# Tracing mutations in a nanobody designed against cofilin

The target is cofilin from Basidiomycota.

Target sequence: MYRLDRKSKYIIYAISDDSKEIVVEKVSEAQSYDDFLEDLPSGSCRYAVYDFEYCAEETEGKRNKLCFFTWSPDDAKIKNKMVYAASKRALREALVGIALEIQGTDASEVAYQTVLEKALKR

Starting nanobody, numbered sequentially along the chain: EVQLVESGGGLVQPGGSLRLSCAASGGNMLWSENGWFRQAPGKEREFVAAIYGGKRMNAYADSVKGRFTISADNSKNTAYLQMNSLKPEDTAVYYCAKNHSERDVDWGQGTLVTVSS

Every structure and every effect on binding described here comes from computational prediction, and none has been measured.

## 1. Ala50Leu

Ala50Leu probably impairs binding to the target severely. In the starting design, this CDR2 alanine rests against target Ile78 and Met82 in a helical stretch. With leucine, the nanobody has no reliable placement. A larger hydrophobic group can suit such neighbours, but here there may be no room for one. The starting design remains the parent sequence.

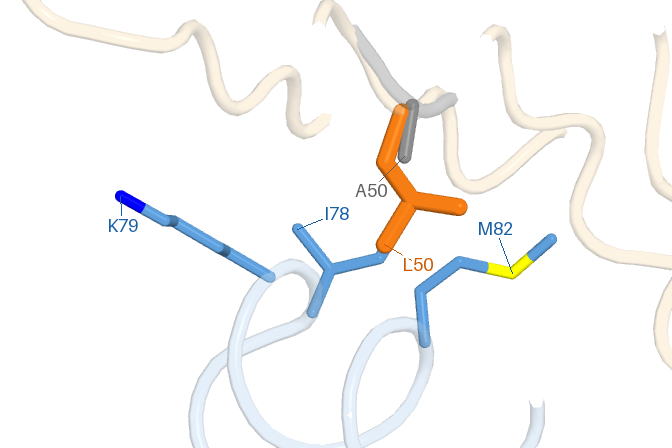
Ala50Leu laid onto the earlier pose, with the old side chain gray, the new one orange, and target Ile78, Lys79 and Met82 blue. Here and below, any dashes link polar atoms that lie close in one sampled model; the description keeps to bonds found in a majority of the models.

## 2. Glu102Tyr

Introducing Glu102Tyr is predicted to raise binding. The CDR3 glutamate lies against target Ser72, whereas tyrosine only grazes target Gln103, so the contacts alone do not explain the gain. Removing a negative charge near target Glu109 may help. Tyr102 joins the parent sequence.

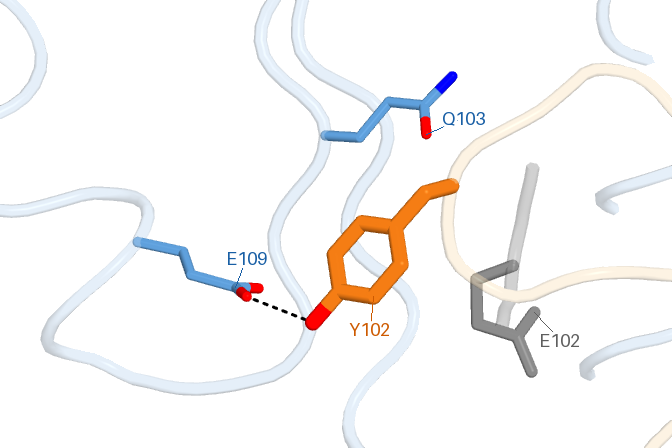
Glu102Tyr near target Gln103 and Glu109, with the old binder laid onto the new pose.

## 3. Arg103Leu

Variant Arg103Leu behaves as an improved binder in the prediction. Arginine hardly reaches target Gln103, but leucine settles among target Ser72, Lys81, Tyr84 and Ala85, and its backbone hydrogen-bonds to target Lys88. Binder Tyr102 also comes to rest on target Gln103 and Glu109. Leucine likely suits the nonpolar parts of this patch, where the lysines could repel arginine. It is carried forward.

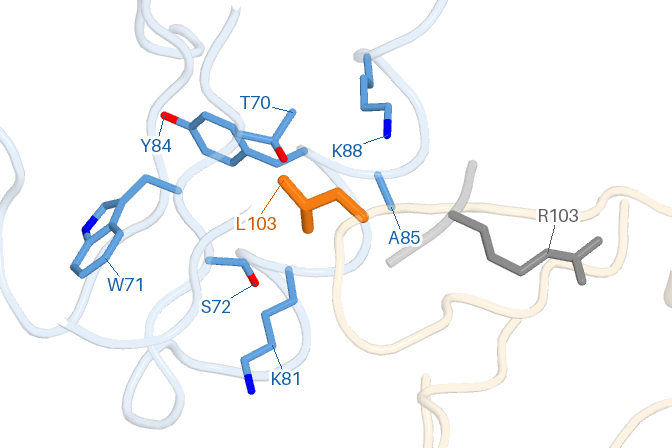
Arg103Leu among target Ser72, Lys81, Tyr84, Ala85 and Lys88, with the old binder laid onto the new pose.

## 4. Asp104Trp

The predicted binding verdict for Asp104Trp is much worsened. This CDR3 aspartate only brushes target Lys88, yet tryptophan leaves the complex without a dependable arrangement. The bulky ring may not fit, and losing a negative charge near the lysine could add to the cost. The parent sequence stands.

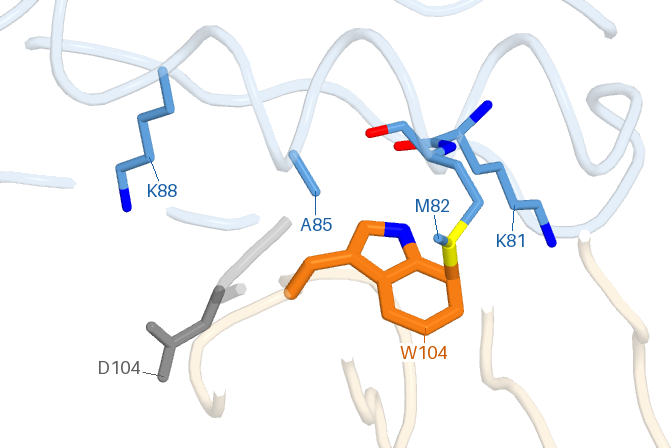
Asp104Trp beside target Lys81, Met82, Ala85 and Lys88.

## 5. Asn99Ala/Asp104Glu/Val105Leu

Asn99Ala/Asp104Glu/Val105Leu probably brings a large impairment. In the parent CDR3, Asn99 and Val105 both lean on target Ala85, while Asp104 skims target Lys88. The variant cannot be placed with confidence. Reshaping both residues around the target alanine may spoil the fit, but no single mutation can be blamed. None is kept.

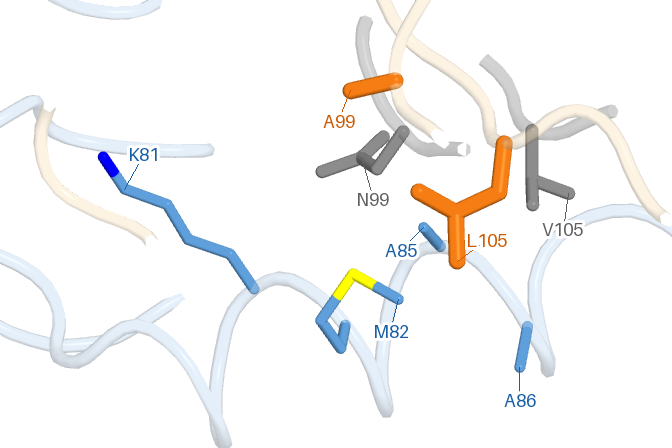
Val105Leu and Asn99Ala laid onto the earlier pose, near target Lys81, Met82, Ala85 and Ala86.

## 6. Glu33Tyr/Asn34Lys/Met57Trp

Introducing Glu33Tyr/Asn34Lys/Met57Trp is expected to lower binding sharply. Glu33 in CDR1 lies against target Ile78 and Met82 and forms a salt bridge with target Lys81. Binder Asn34 and Met57 lightly touch target Met82 and Ile78, respectively. No trustworthy pose emerges for the variant, perhaps because it removes the acid and adds bulk and positive charge near a lysine. It is discarded.

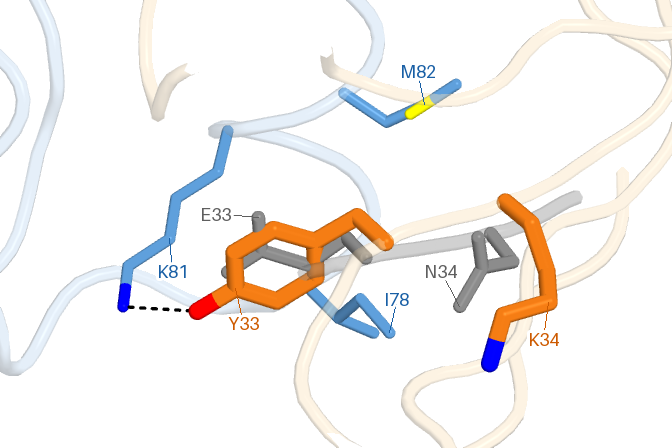
Glu33Tyr and Asn34Lys beside target Ile78, Lys81 and Met82.

## 7. Asn58Leu/Tyr102His/Asp104Leu

Variant Asn58Leu/Tyr102His/Asp104Leu is modelled as a badly compromised binder. CDR2 position 58 still just grazes target Ile78. His102 preserves the tyrosine's contacts, including a hydrogen bond to target Glu109, and adds target Gly104. Leu104 skims target Lys88 and Gln103, while binder Leu103 loses its backbone bond to that lysine. Removing the nearby acid may matter, though these modest shifts do not fully explain the drop. The parent sequence is unchanged.

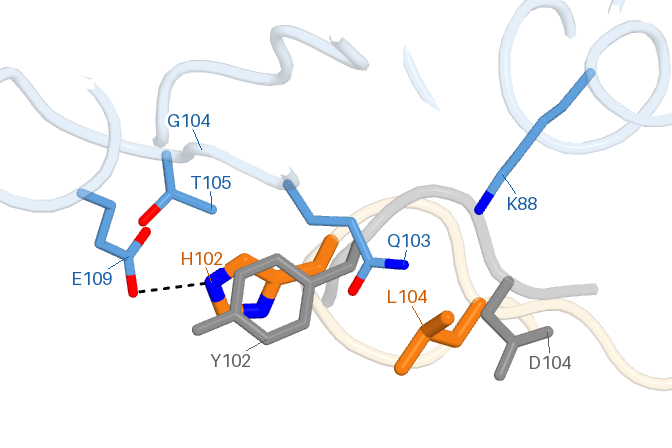
Tyr102His and Asp104Leu with target Lys88, Gln103, Gly104, Thr105 and Glu109.

## 8. Leu103Ser

For Leu103Ser, the computed verdict is worsened binding. Serine keeps the backbone bond to target Lys88, meets target Thr70 and hydrogen-bonds to target Gln103, but leaves the patch that leucine covers. Binder Tyr102 also loses its hold on target Gln103 and Glu109. A new hydrogen bond apparently cannot repay the lost packing, and leucine stays.

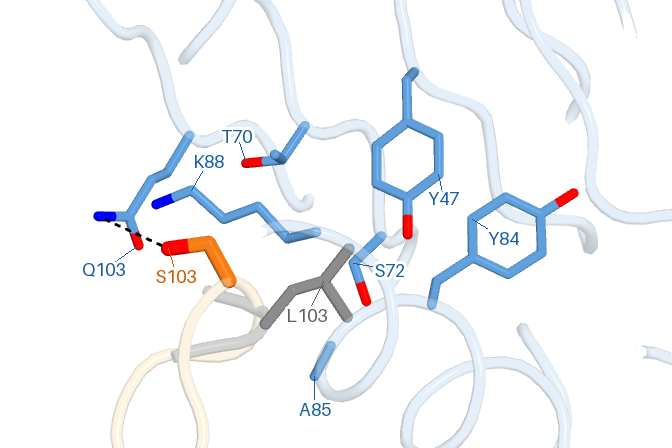
Leu103Ser among target Thr70, Ser72, Tyr84, Ala85, Lys88 and Gln103.

## 9. Asn99Asp

The probable effect of Asn99Asp is a severe impairment. Asparagine sits against target Ala85, and with aspartate no convincing complex forms. The two side chains are nearly the same shape, which suggests that burying a charge or losing the amide's hydrogen-bond donor is costly here. Asn99 is retained.

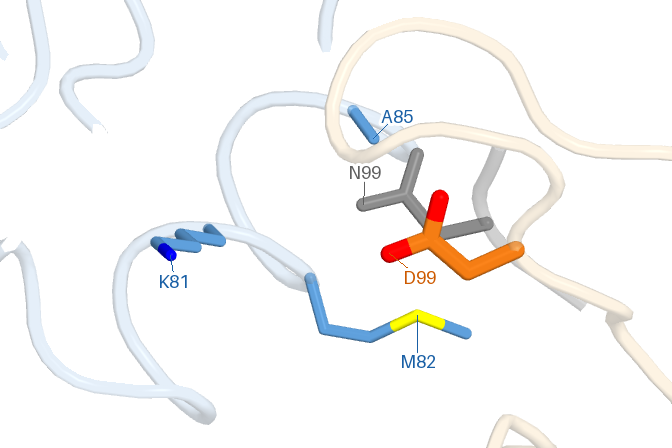
Asn99Asp near target Lys81, Met82 and Ala85.

## 10. Tyr102Leu

Introducing Tyr102Leu is predicted to lower binding greatly. Tyrosine spans target Gln103, Thr105 and Glu109 and hydrogen-bonds to the last. Leucine covers target Gln103, Gly104 and Thr105 but misses the glutamate, and binder Leu103 loses its backbone bond to target Lys88. This polar surface seems to prefer a longer side chain with a donor at its tip. Tyrosine stays.

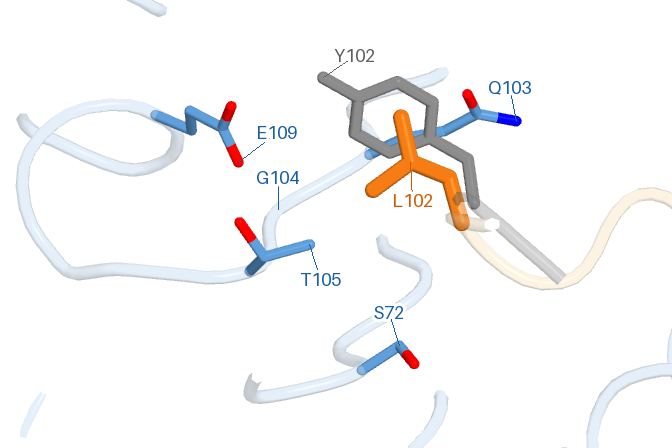
Tyr102Leu with target Ser72, Gln103, Gly104, Thr105 and Glu109.

## 11. Ala59Tyr

Variant Ala59Tyr behaves as a heavily compromised binder in the prediction. The CDR2 alanine makes only glancing contact with target Ile78 and Lys79, and tyrosine leaves the binding mode unresolved. A light contact need not mean spare room, since the ring may crowd the target helix or the binder's own residues. The mutation is dropped.

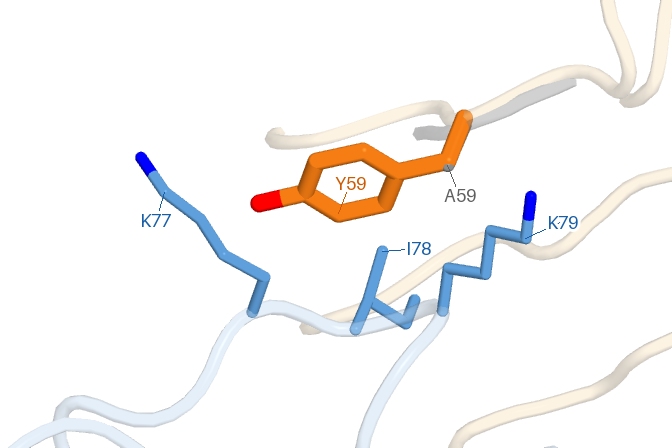
Ala59Tyr laid onto the earlier pose, beside target Lys77, Ile78 and Lys79.

## 12. Glu33Lys/Asn99His/Leu103Gly

With Glu33Lys/Asn99His/Leu103Gly in the binder, predicted binding is far worse. No reliable pose is found, so only the parent's contacts offer clues. Lys33 puts a like charge where glutamate pairs with target Lys81, His99 adds bulk beside target Ala85, and Gly103 removes a well-seated side chain. Any of these could contribute, and all are left behind.

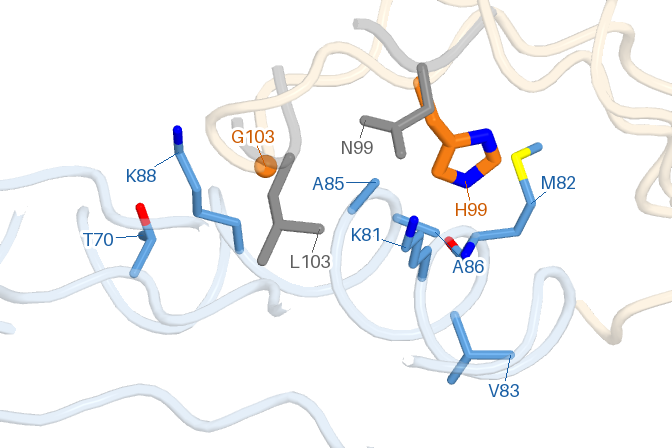
Leu103Gly and Asn99His laid onto the earlier pose, near target Thr70, Lys81, Met82, Ala85 and Lys88.

## 13. Ala59Ser/Asn99Thr/Tyr102Phe

Ala59Ser/Asn99Thr/Tyr102Phe probably causes a large loss of binding. Ser59 settles against target Lys79, and Thr99 trades target Ala85 for Met82. Phe102, lacking the hydroxyl, keeps target Gln103 but loses Thr105 and Glu109. Binder Leu103 also slips off target Lys81. The missing hydrogen bond to the glutamate is a plausible cause, though it is not isolated here. The parent sequence stands.

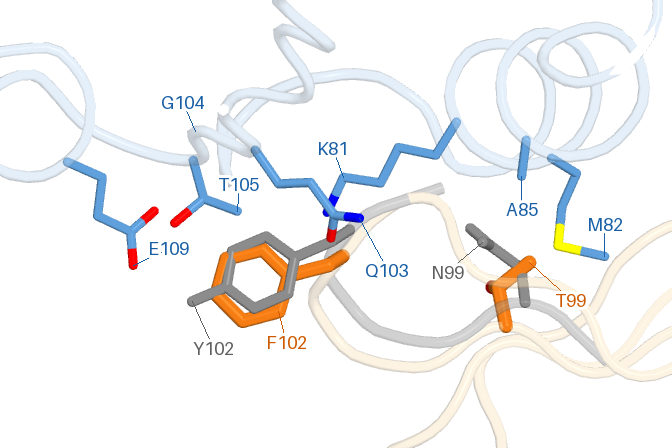
Tyr102Phe and Asn99Thr with target Lys81, Met82, Ala85, Gln103, Thr105 and Glu109.

## 14. Ala50Tyr

Introducing Ala50Tyr is expected to lower binding steeply. The parent's alanine nestles against target Ile78, while the variant finds no credible placement. Aliphatic leucine and aromatic tyrosine fare alike here, which points to size as the likely problem. Ala50 remains.

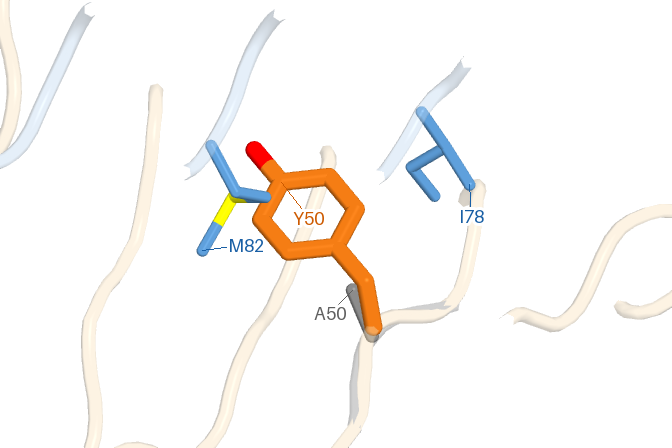
Ala50Tyr laid onto the earlier pose, next to target Ile78 and Met82.

## 15. Leu103Phe

Variant Leu103Phe is modelled as a much weaker binder. The ring keeps target Ser72 but leaves the helix for target Thr70, Gln103, Gly104 and Thr105. Binder Glu33 loses its salt bridge, and framework Phe47 parts from target Met82. Binder Asn99 shifts from target Ala85 to Met82, and binder Val105 gains target Ala86. Phenylalanine seems too large for leucine's niche, disturbing the wider interface. It is not adopted.

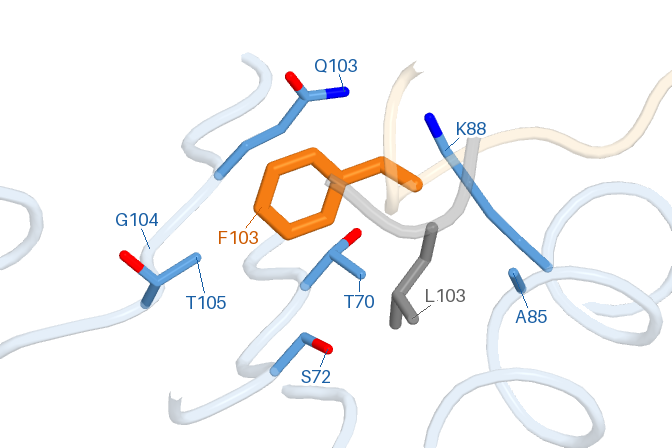
Leu103Phe among target Thr70, Ser72, Ala85, Lys88, Gln103, Gly104 and Thr105.

## 16. Asn58Thr/Ser101Asp/Asp104Glu

The predicted verdict for Asn58Thr/Ser101Asp/Asp104Glu is improved binding. Where Asp104 merely brushes target Lys88, Glu104 forms a salt bridge with it and hydrogen-bonds to target Gln103. Binder position 58 still grazes target Ile78, and position 101 still makes no lasting contact. Binder Tyr52 now meets target Ile78, while Leu103 gives up its backbone bond to target Lys88, so that bond appears dispensable.

Glutamate's extra reach is a tempting explanation, but the mutations arrive together, and Glu104 also occurs in the unsuccessful variant 5. All three enter the parent sequence.

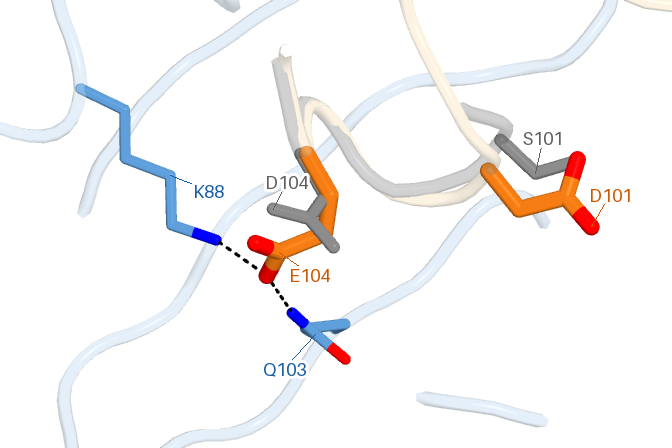
Asp104Glu and Ser101Asp with target Lys88 and Gln103.

## 17. Met29Ser

Met29Ser probably impairs binding. Neither residue at this CDR1 position touches the target consistently, yet binder Tyr52 loses its contact with target Ile78. The effect may be indirect, with methionine supporting the loops that do make contact. Met29 is kept.

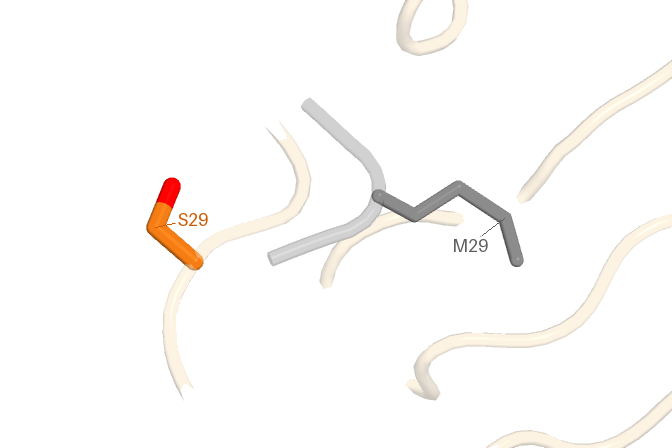
Met29Ser, with the old binder laid onto the new pose and no target residue close enough to draw.

## 18. Trp31Asn

Introducing Trp31Asn is predicted to leave binding essentially intact. This CDR1 position has no persistent target contact before or after, which may explain why it tolerates such different side chains. With no clear gain, the parent sequence keeps tryptophan.

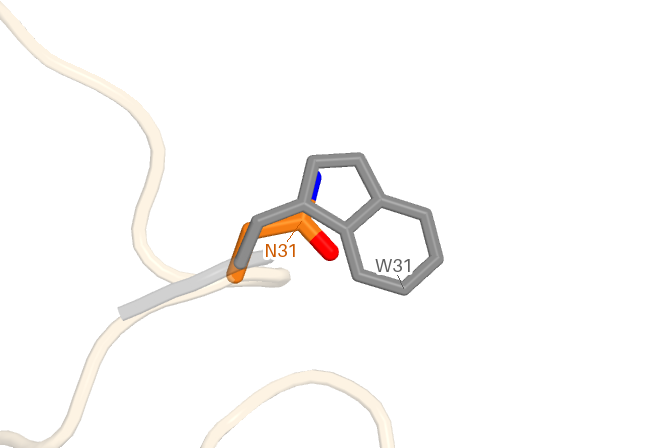
Trp31Asn, with no target residue near enough to show.

## 19. Glu33Leu/Asn34Met/Val105Leu

Variant Glu33Leu/Asn34Met/Val105Leu behaves as a compromised binder in the prediction. Leu33 lies against target Ile78, Lys81 and Met82 but cannot form the salt bridge, and position 34 still only skims target Met82. Leu105 extends from target Ala85 to Ala86. Binder Ala59 and Leu103 gain target Ile78 and Thr70, respectively, while binder Asn99 loses target Ala85. The added packing apparently fails to offset the losses, though the mutations cannot be judged separately. The variant is set aside.

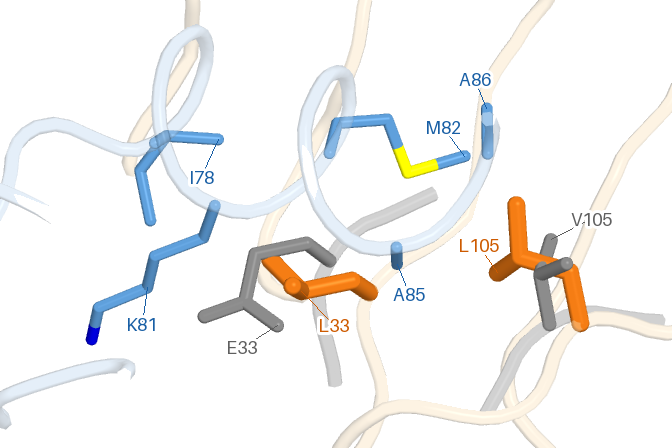
Glu33Leu and Val105Leu with target Ile78, Lys81, Met82, Ala85 and Ala86.

## The resulting design

The best design is variant 16, which carries Asn58Thr/Ser101Asp/Glu102Tyr/Arg103Leu/Asp104Glu relative to the start. It is predicted to bind far better than the starting nanobody, with moderate confidence in the modelled interface.

Final sequence: EVQLVESGGGLVQPGGSLRLSCAASGGNMLWSENGWFRQAPGKEREFVAAIYGGKRMTAYADSVKGRFTISADNSKNTAYLQMNSLKPEDTAVYYCAKNHDYLEVDWGQGTLVTVSS

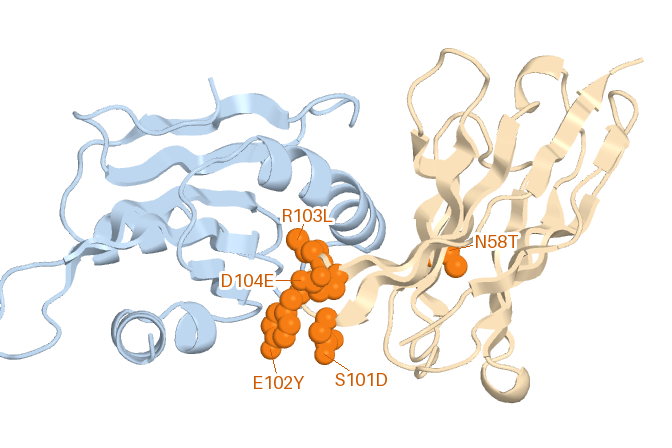
The final complex, with the target pale blue, the binder pale orange and the side chains that differ from the start as orange spheres.

## What this target wants from a binder

The predictions favor a binder that covers the target's helical surface from Ile78 to Lys88. Framework Phe37, Phe47 and Trp107 supply aromatic contacts around target Met82, Val83 and Ala86, and framework Arg45 hydrogen-bonds to that alanine's backbone, although no variant tests these positions. Binder Tyr52 and Met57 cover target Ile78, while a neutral Asn99 and Val105 meet target Ala85.

In CDR3, the clearest predicted preferences are tyrosine at 102, hydrogen-bonding to target Glu109, and a medium-sized hydrophobic leucine at 103. Acids at binder positions 33 and 104 pair with target Lys81 and Lys88 and also appear favorable, though that evidence comes mostly from combined mutations.

The predictions disfavor bulk at binder positions 50 and 59, tryptophan at 104, a negative charge at 99, and either a small or an aromatic residue at 103. They also argue for keeping Met29, even though it has no steady contact with the target.